An antibody Fv against a Burkholderiaceae metal ABC transporter ATPase

The target is a metal ABC transporter ATPase from Burkholderiaceae, and the sequence used here may be a single domain of it.

Target sequence: MGIDMQIVYLGFAGSAQIESEAAAQLVRLERFGRAISGCHLAIEVIHARASKDLPEARRAVPDTALNRTVFDARLDLVLRSGELVPLEHRQGPDPDDVIRAAFDAAERLLQQGVTRN

The site lies mostly on beta strands. It mixes nonpolar side chains (Val8, Leu10, Leu84, Pro86) with polar and charged ones (Gln6, His40, Arg74, Asp76, Glu83), and takes in His89 on a loop. The binder is an antibody Fv with a heavy chain (HC) and a light chain (LC), each numbered sequentially. Residues with no chain label belong to the target.

Starting design: VH: QITLKESGPTLVKPTQTLTLTCTFSGFSLSTEGVGVSWIRQPPGKALEWLASIFWNDDKYNNPSLKSRLTVTKDTSKNQVVLTMTNMDPVDTATYYCARTFESDNFGGFLQVWGQGTLVTVSS VL: DIQMTQSPSSLSTSVGDRVTITCRASQGISIYLAWYQQKPGKAPKLLIYAAYFRQSGVASRFSGSGSGTDFTFTISSLQPEDVATYFCQQYYSNSLTFGQGTKLEIK

Backbone model:
Amino acid sequence: MGIDMQIVYLGFAGSAQIESEAAAQLVRLERFGRAISGCHLAIEVIHARASKDLPEARRAVPDTALNRTVFDARLDLVLRSGELVPLEHRQGPDPDDVIRAAFDAAERLLQQGVTRN
Amino acid sequence: QITLKESGPTLVKPTQTLTLTCTFSGFSLSTEGVGVSWIRQPPGKALEWLASIFWNDDKYNNPSLKSRLTVTKDTSKNQVVLTMTNMDPVDTATYYCARTFESDNFGGFLQVWGQGTLVTVSS
Amino acid sequence: DIQMTQSPSSLSTSVGDRVTITCRASQGISIYLAWYQQKPGKAPKLLIYAAYFRQSGVASRFSGSGSGTDFTFTISSLQPEDVATYFCQQYYSNSLTFGQGTKLEIK
């Protein structure tokens, strides 16, 4: 059974590398085609300037947090019923790692046979 | 197949309390993240959210209606009940219940709606 | 409360035309926005959630985009069955709010 993927890039145009990683990770879920019909993946670039939000006592922290690029991945599973099962966001500096982590969580959920029904 | 159906009186007099029951099937309110919301729509007007109740008994009411609203659930019966006090002719509307789905601890979108029930408030 | 402003309030266009409806939030809501279709006498139907994702069974001619405060809903090629009122809804906060709606008609 086929699994459809909708993928969205927010704050950047995507890349062949990221598309290849998402496609590779989708293969892991194909064996669960009786339970799911698809997934929805959103990948967002966040420029981390959170150091401005830190308490004043923490302003002595080095500027290494300034202008950091962080990727956020959100993955929702689509059940055969049409119901959505959202997974927690994954964040990190490497887009391939955050995509892989999102699909790790999806695979663990599906291996346990858990649904949100 | 997820379904929801609203039931209760279709005619209410001003000052009376409206009680509506949402009976649903195909899902359980014991499932993490799941909730039920109440929405109304006066004839020819915009949708207005009233209240939501979630699996963990978290409840949220529209602040513009203040304490007029009470929402409760009976998970074993697959029911959610809305109570709205001090009804007025401006509260005449079609009332819907809908399955909400919590996303990232924010409110929710309304994935499946009941058919709605028209409640007329008139003396 | 987060105010949602839709435009236009009504729209009349021809079968096959591209339709664009916008929704603006009074504060940033990230991508936590849904679009609904409501045909006369019927309950609303979810078309798009998270600004971008089509609900299961929704035709590919429907799409959404945006983040932050400005959002767009598009019908790539209007069909006769698309005559309806369309609503946006934010779910960034626990106090849900809807846009006022856009009535779509065919000339």

All structures and binding outcomes described here are computed predictions, and none has been measured. Each variant is made from the running best, initially the starting design, and is compared with it.

The first variant has glycine in place of HC Asp104, valine in place of LC Tyr32 and tyrosine in place of LC Phe53. HC Asp104, in CDR-H3, rests against His89 and hydrogen-bonds to it, while LC Tyr32, in CDR-L1, grazes Arg74. LC Phe53, in CDR-L2, covers Gln6, Val8, His40, Leu41 and Ala42. Together the changes tend to worsen predicted binding, and they are dropped. The variant has no reliable modelled placement on the target, and the loss cannot be assigned to any one change.

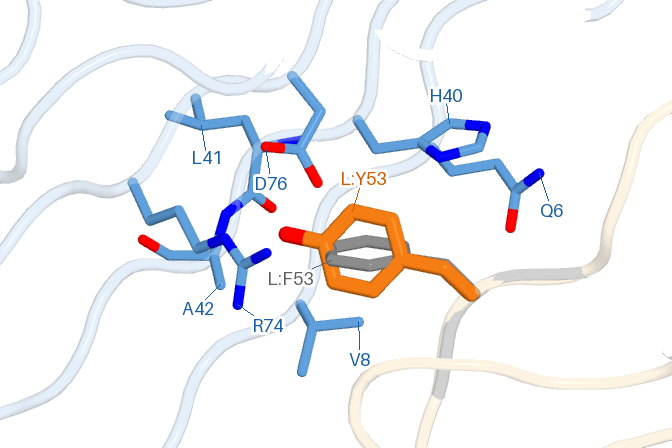
Tyrosine (orange) in place of LC Phe53 (gray), with the variant overlaid on the earlier pose and target residues including Gln6, Val8, His40, Leu41 and Ala42 in blue. Dashes in these pictures mark polar contacts in a single prediction; some don't hold up in repeat predictions, and the text doesn't count them.

Next comes leucine in place of LC Arg54, a CDR-L2 residue whose backbone hydrogen-bonds to Gln6. This is predicted to make a looser binder than the running best, so arginine stays. The bound arrangement becomes uncertain. Since leucine offers the same backbone groups, the original contact does not explain the result.

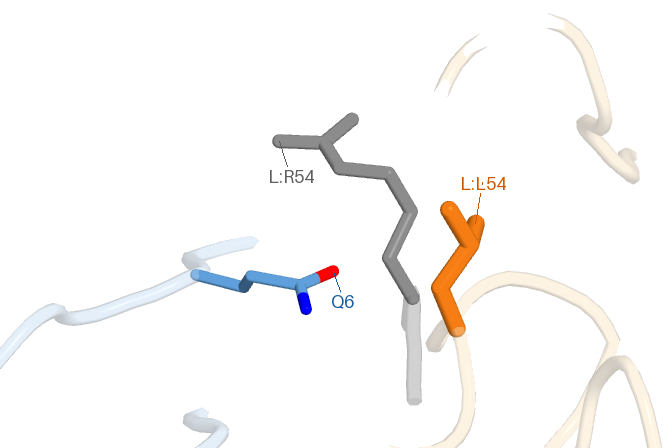
Leucine in place of LC Arg54, beside target Gln6.

Serine in place of HC Asp104 alters only the residue that leans on and hydrogen-bonds to His89. The computed effect is a decrease in binding, and aspartate is retained. No dependable complex emerges. Serine can form hydrogen bonds, but it probably lacks the reach or charge that this position needs.

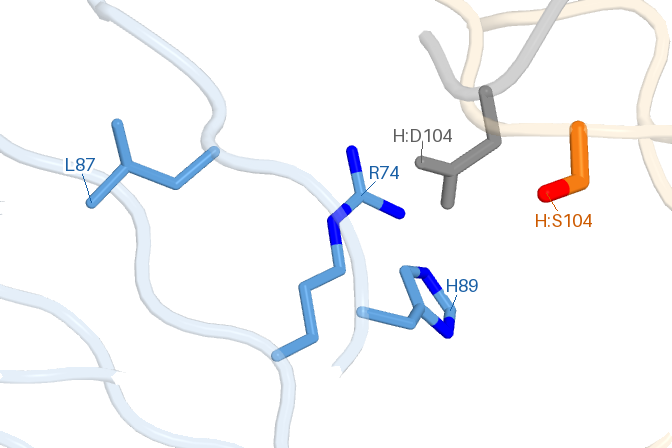
Serine in place of HC Asp104, with target Arg74, Leu87 and His89.

Consider valine in place of LC Tyr49, a framework residue that hydrogen-bonds to His40 and Asp76 and lies against His40 and Leu84. The change tends to worsen modelled binding and is set aside. The Fv can no longer be placed with confidence, plausibly because a short, nonpolar side chain can neither fill the ring's space nor supply its hydroxyl.

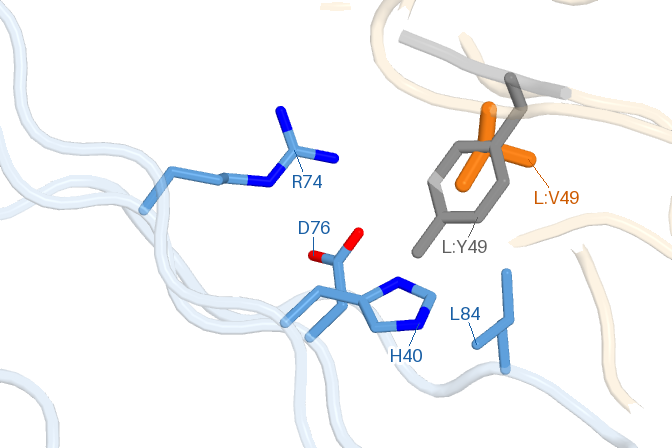
Valine in place of LC Tyr49, with target His40, Arg74, Asp76 and Leu84.

Another variant combines isoleucine in place of HC Phe101, asparagine in place of LC Arg54 and proline in place of LC Ser56. The phenylalanine, in CDR-H3, sits on Leu84 and Pro86. In CDR-L2, the arginine backbone bonds to Gln6 and the serine brushes Gly82. The expected result is a looser binder, and none of the changes is kept. Its position on the target is unresolved. Proline may constrain the loop, or isoleucine may fit less well than a flat ring, but these effects cannot be separated.

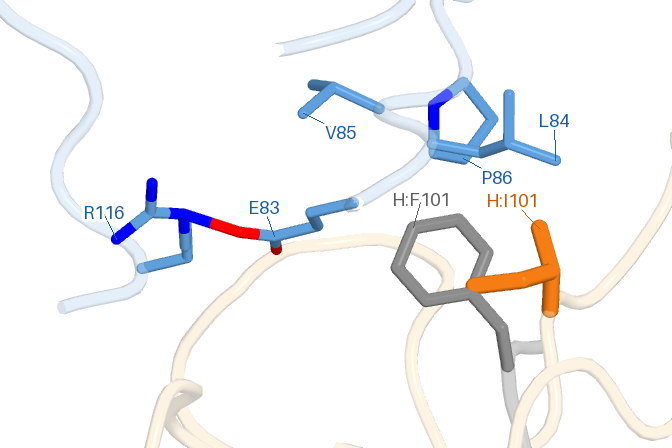
Isoleucine in place of HC Phe101, with target Glu83, Leu84, Val85, Pro86 and Arg116.

Serine in place of HC Gln111 shortens a CDR-H3 side chain that hydrogen-bonds to the backbone of Gly82. Predicted binding decreases, and the starting design remains the running best. The modelled complex is unreliable, but a reasonable inference is that serine is too small to reach this part of the target.

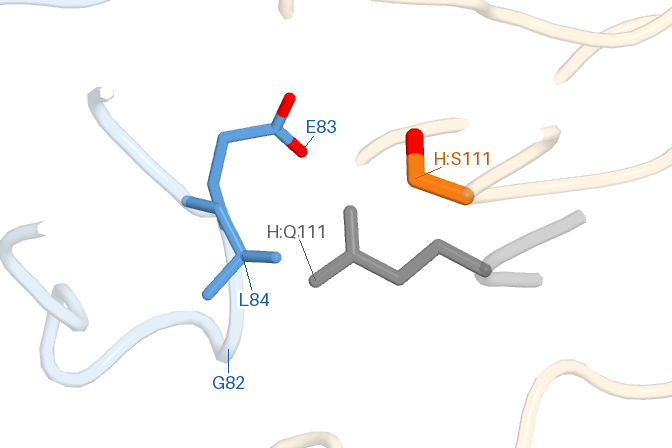
Serine in place of HC Gln111, near target Gly82, Glu83 and Leu84.

Take next lysine in place of HC Phe27, tryptophan in place of HC Glu32 and phenylalanine in place of LC Tyr49. In CDR-H1, HC Phe27 skims Asn117 and the backbone of HC Glu32 hydrogen-bonds to Arg116. LC Tyr49 engages His40, Asp76 and Leu84. This set tends to weaken computed binding and is discarded. No trustworthy pose is found. Losing the tyrosine hydroxyl could matter, although either CDR-H1 change could also be responsible.

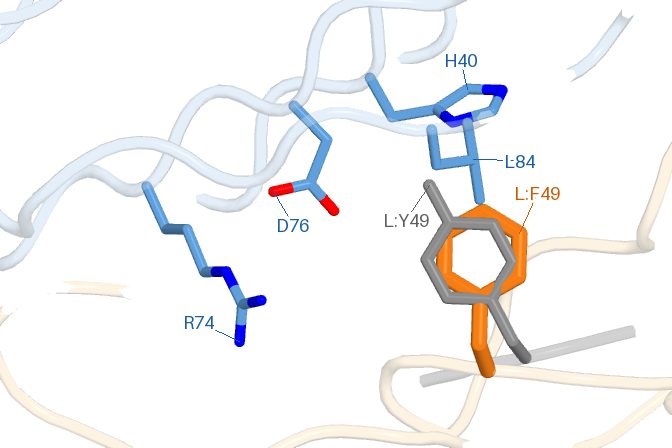
Phenylalanine in place of LC Tyr49, with target His40, Arg74, Asp76 and Leu84.

Arginine in place of HC Phe106 changes a CDR-H3 residue that has no persistent contact with the target. It is predicted to make a far tighter binder, and this variant becomes the running best. The arginine finds no lasting partner on the target either, but nearby HC Ser103 now settles against Pro86. Exchanging a hydrophobic ring for a charged, readily solvated side chain may favor a loop shape that suits the site. Direct contacts do little to explain so large a gain.

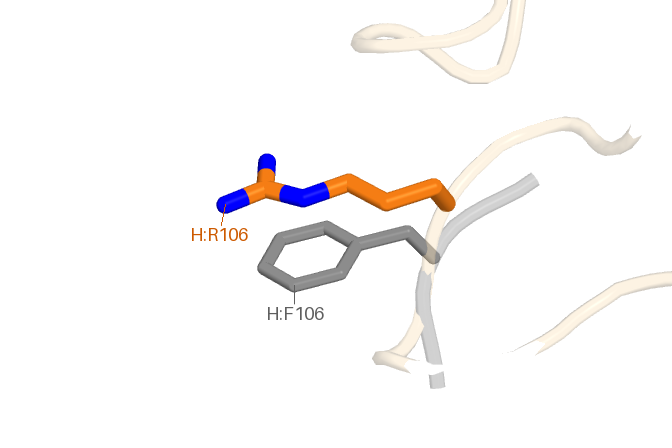
Arginine in place of HC Phe106, with no target residue near enough to be drawn.

On this new background, alanine in place of LC Tyr52 removes a CDR-L2 ring that lies over Val8 and Leu10. The computed effect is a large decrease in binding, so tyrosine stays. The variant has no well-defined pose. A methyl group probably leaves bare the nonpolar strand surface that the ring covers.

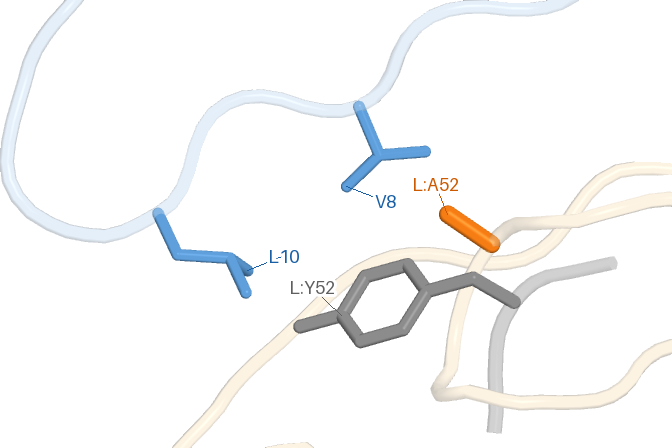
Alanine in place of LC Tyr52, with target Val8 and Leu10.

Consider again valine in place of LC Tyr49, the partner of His40, Asp76 and Leu84, now with HC Arg106 present. It worsens predicted binding greatly and is not kept. The placement of the Fv is once more uncertain, which suggests that the gain in CDR-H3 cannot substitute for this tyrosine's packing and hydrogen bonds.

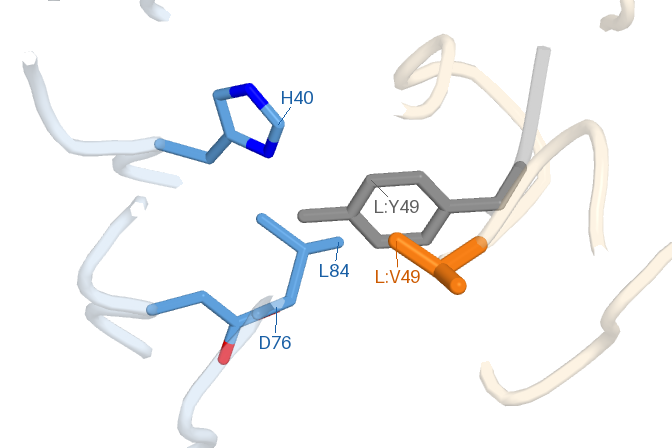
Valine in place of LC Tyr49, with target His40, Asp76 and Leu84.

The next variant carries arginine in place of HC Glu32, tyrosine in place of HC Phe54 in CDR-H2, and tyrosine in place of HC Phe101. In the running best, only HC Phe101 among these touches the target consistently, at Leu84 and Pro86. The modelled binder is neither appreciably tighter nor looser, and the running best stands. HC Tyr101 keeps the same partners, the other new residues make no stable contact, and HC Ser103 loses its hold on Pro86. The added hydroxyl at HC position 101 appears tolerable, at least in this company.

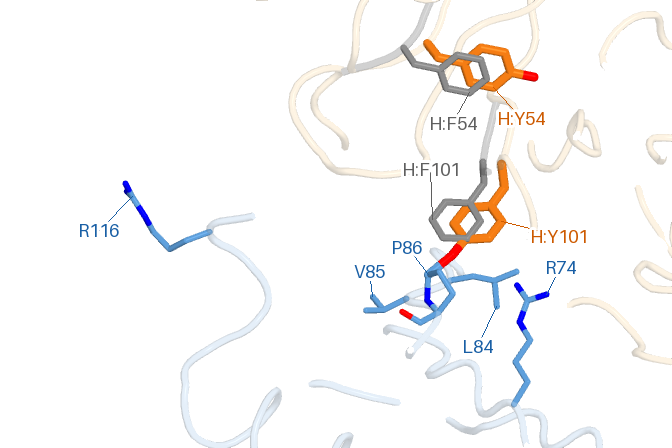
Tyrosines in place of HC Phe101 and HC Phe54, with target Arg74, Leu84, Val85, Pro86 and Arg116.

Phenylalanine in place of HC Gln111 puts a ring where an amide hydrogen-bonds to the Gly82 backbone. Predicted binding increases, and the change joins HC Arg106 in the running best. The hydrogen bond is gone, and the ring instead presses against Glu83, whose side chain offers methylene groups as well as a charge. Read alongside the serine variant, this suggests that the position rewards enough bulk to meet the target, with or without a hydrogen bond.

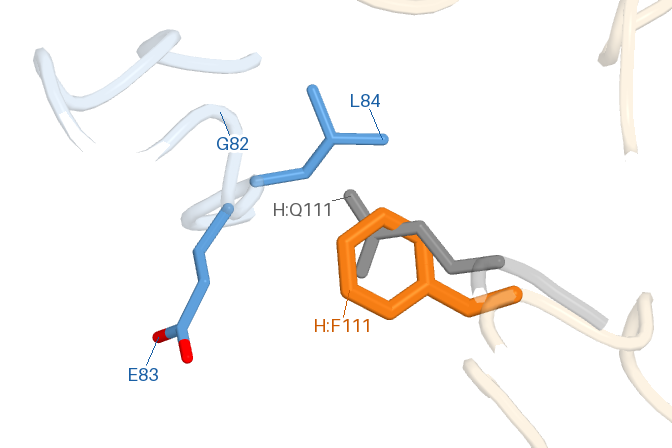
Phenylalanine in place of HC Gln111, near target Gly82, Glu83 and Leu84.

Now take glutamine in place of LC Tyr32, which makes only glancing contact with Arg74. The change tends to worsen computed binding and is dropped. Glutamine has no sustained contact with the target, and HC Asp104 stops packing against His89. The tyrosine may therefore act indirectly, helping to hold CDR-H3 in position.

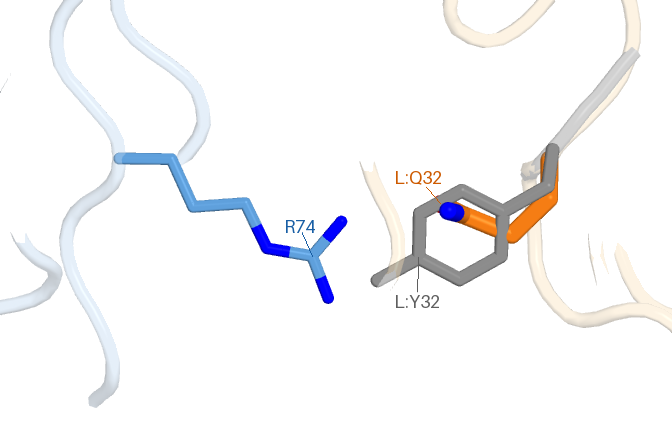
Glutamine in place of LC Tyr32, near target Arg74.

A variant within CDR-H3 has tyrosine in place of HC Arg99, tyrosine in place of HC Phe101 and lysine in place of HC Phe109. HC Arg99, salt-bridged to Glu83 in the starting design, touches it only lightly in the running best. HC Phe101 rests on Pro86, and HC Phe109 on Leu84. The prediction is a far looser binder, and the set is rejected. No convincing complex is obtained. Because tyrosine at HC position 101 is tolerated in an earlier combination, suspicion falls on removing a positive charge near Glu83 or adding one beside nonpolar Leu84, though neither change is tested alone.

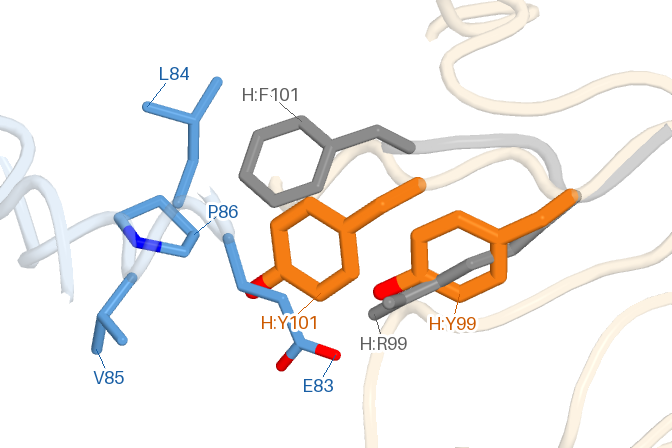
Tyrosines in place of HC Arg99 and HC Phe101, with the variant overlaid on the earlier pose beside target Glu83, Leu84, Val85 and Pro86.

Threonine in place of HC Asp104 replaces a residue that by now forms a salt bridge with Arg74 as well as engaging His89. Computed binding decreases sharply, and aspartate stays. Threonine makes only faint contact with Arg74 and His89. As with serine, a small neutral side chain seems a poor stand-in for a carboxylate facing arginine and histidine.

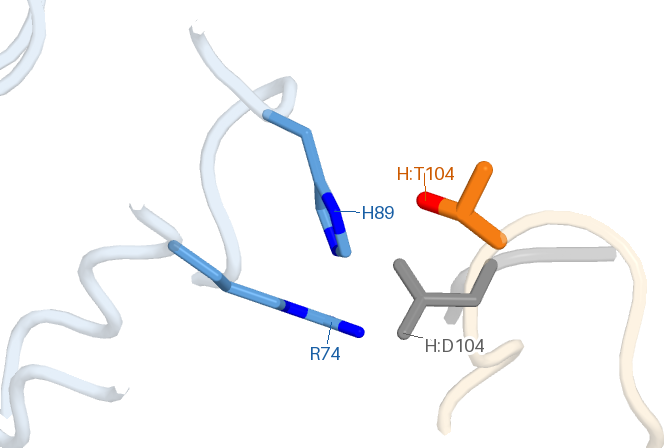
Threonine in place of HC Asp104, with target Arg74 and His89.

Consider threonine in place of HC Glu32, glutamine in place of HC Phe101 and alanine in place of LC Gln55. HC Glu32 has no regular partner on the target, HC Phe101 lies on Pro86, and LC Gln55, in CDR-L2, hydrogen-bonds to the Gly82 backbone. The combination tends to improve predicted binding and is carried forward. HC Gln101 just brushes Leu84 and Pro86, while HC Thr32 and LC Ala55 hold no stable contact. These diminished contacts do not explain the gain, and no single change can take the credit.

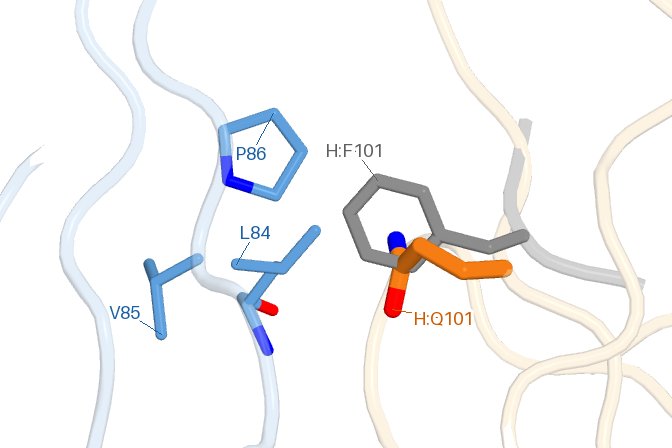
Glutamine in place of HC Phe101, with target Leu84, Val85 and Pro86.

This variant is the best overall, with a confidently modelled interface and far better predicted binding than the starting design. It differs from the start by carrying HC Thr32, HC Gln101, HC Arg106, HC Phe111 and LC Ala55.

Final design: VH: QITLKESGPTLVKPTQTLTLTCTFSGFSLSTTGVGVSWIRQPPGKALEWLASIFWNDDKYNNPSLKSRLTVTKDTSKNQVVLTMTNMDPVDTATYYCARTQESDNRGGFLFVWGQGTLVTVSS VL: DIQMTQSPSSLSTSVGDRVTITCRASQGISIYLAWYQQKPGKAPKLLIYAAYFRASGVASRFSGSGSGTDFTFTISSLQPEDVATYFCQQYYSNSLTFGQGTKLEIK

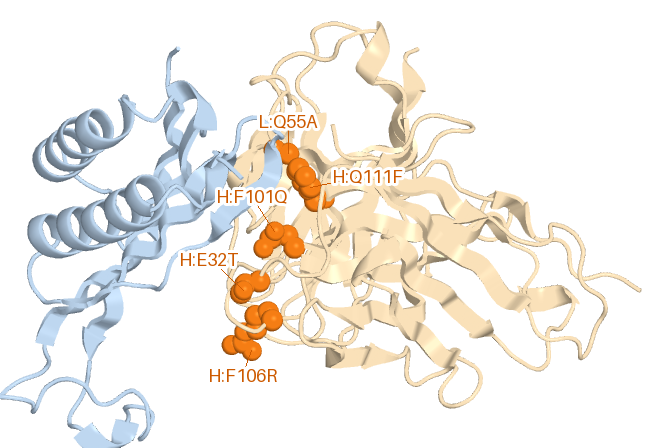
The whole final complex, with the target pale blue, the binder pale orange and the side chains that differ from the start as orange spheres.

The predictions favor a binder that lays aromatic rings across the target's strands. LC Tyr52 covers Val8 and Leu10, and LC Tyr49 combines packing against His40 and Leu84 with hydrogen bonds to His40 and Asp76. A small aliphatic replacement fares poorly at either position. LC Phe53 over the patch around Val8 and His40, LC Ile31 on Leu10 and HC Phe109 on Leu84 extend this surface, though none is tested alone. HC position 111 favors phenylalanine over glutamine or serine, and its ring ends up against Gly82 and Glu83, with HC Ile2 also touching Glu83.

Around this packing, the predictions favor complementary charge: a carboxylate at HC position 104 facing Arg74 and His89 and, on weaker evidence, arginine at HC position 99 facing Glu83. They strongly prefer arginine to phenylalanine at HC position 106, apparently for indirect reasons, while HC position 101 can do without its ring in the final combination. They disfavor shrinking the tyrosines that cover the strands, putting a small neutral residue in place of HC Asp104, and treating LC Tyr32 or LC Arg54 as expendable because their side chains make little direct contact.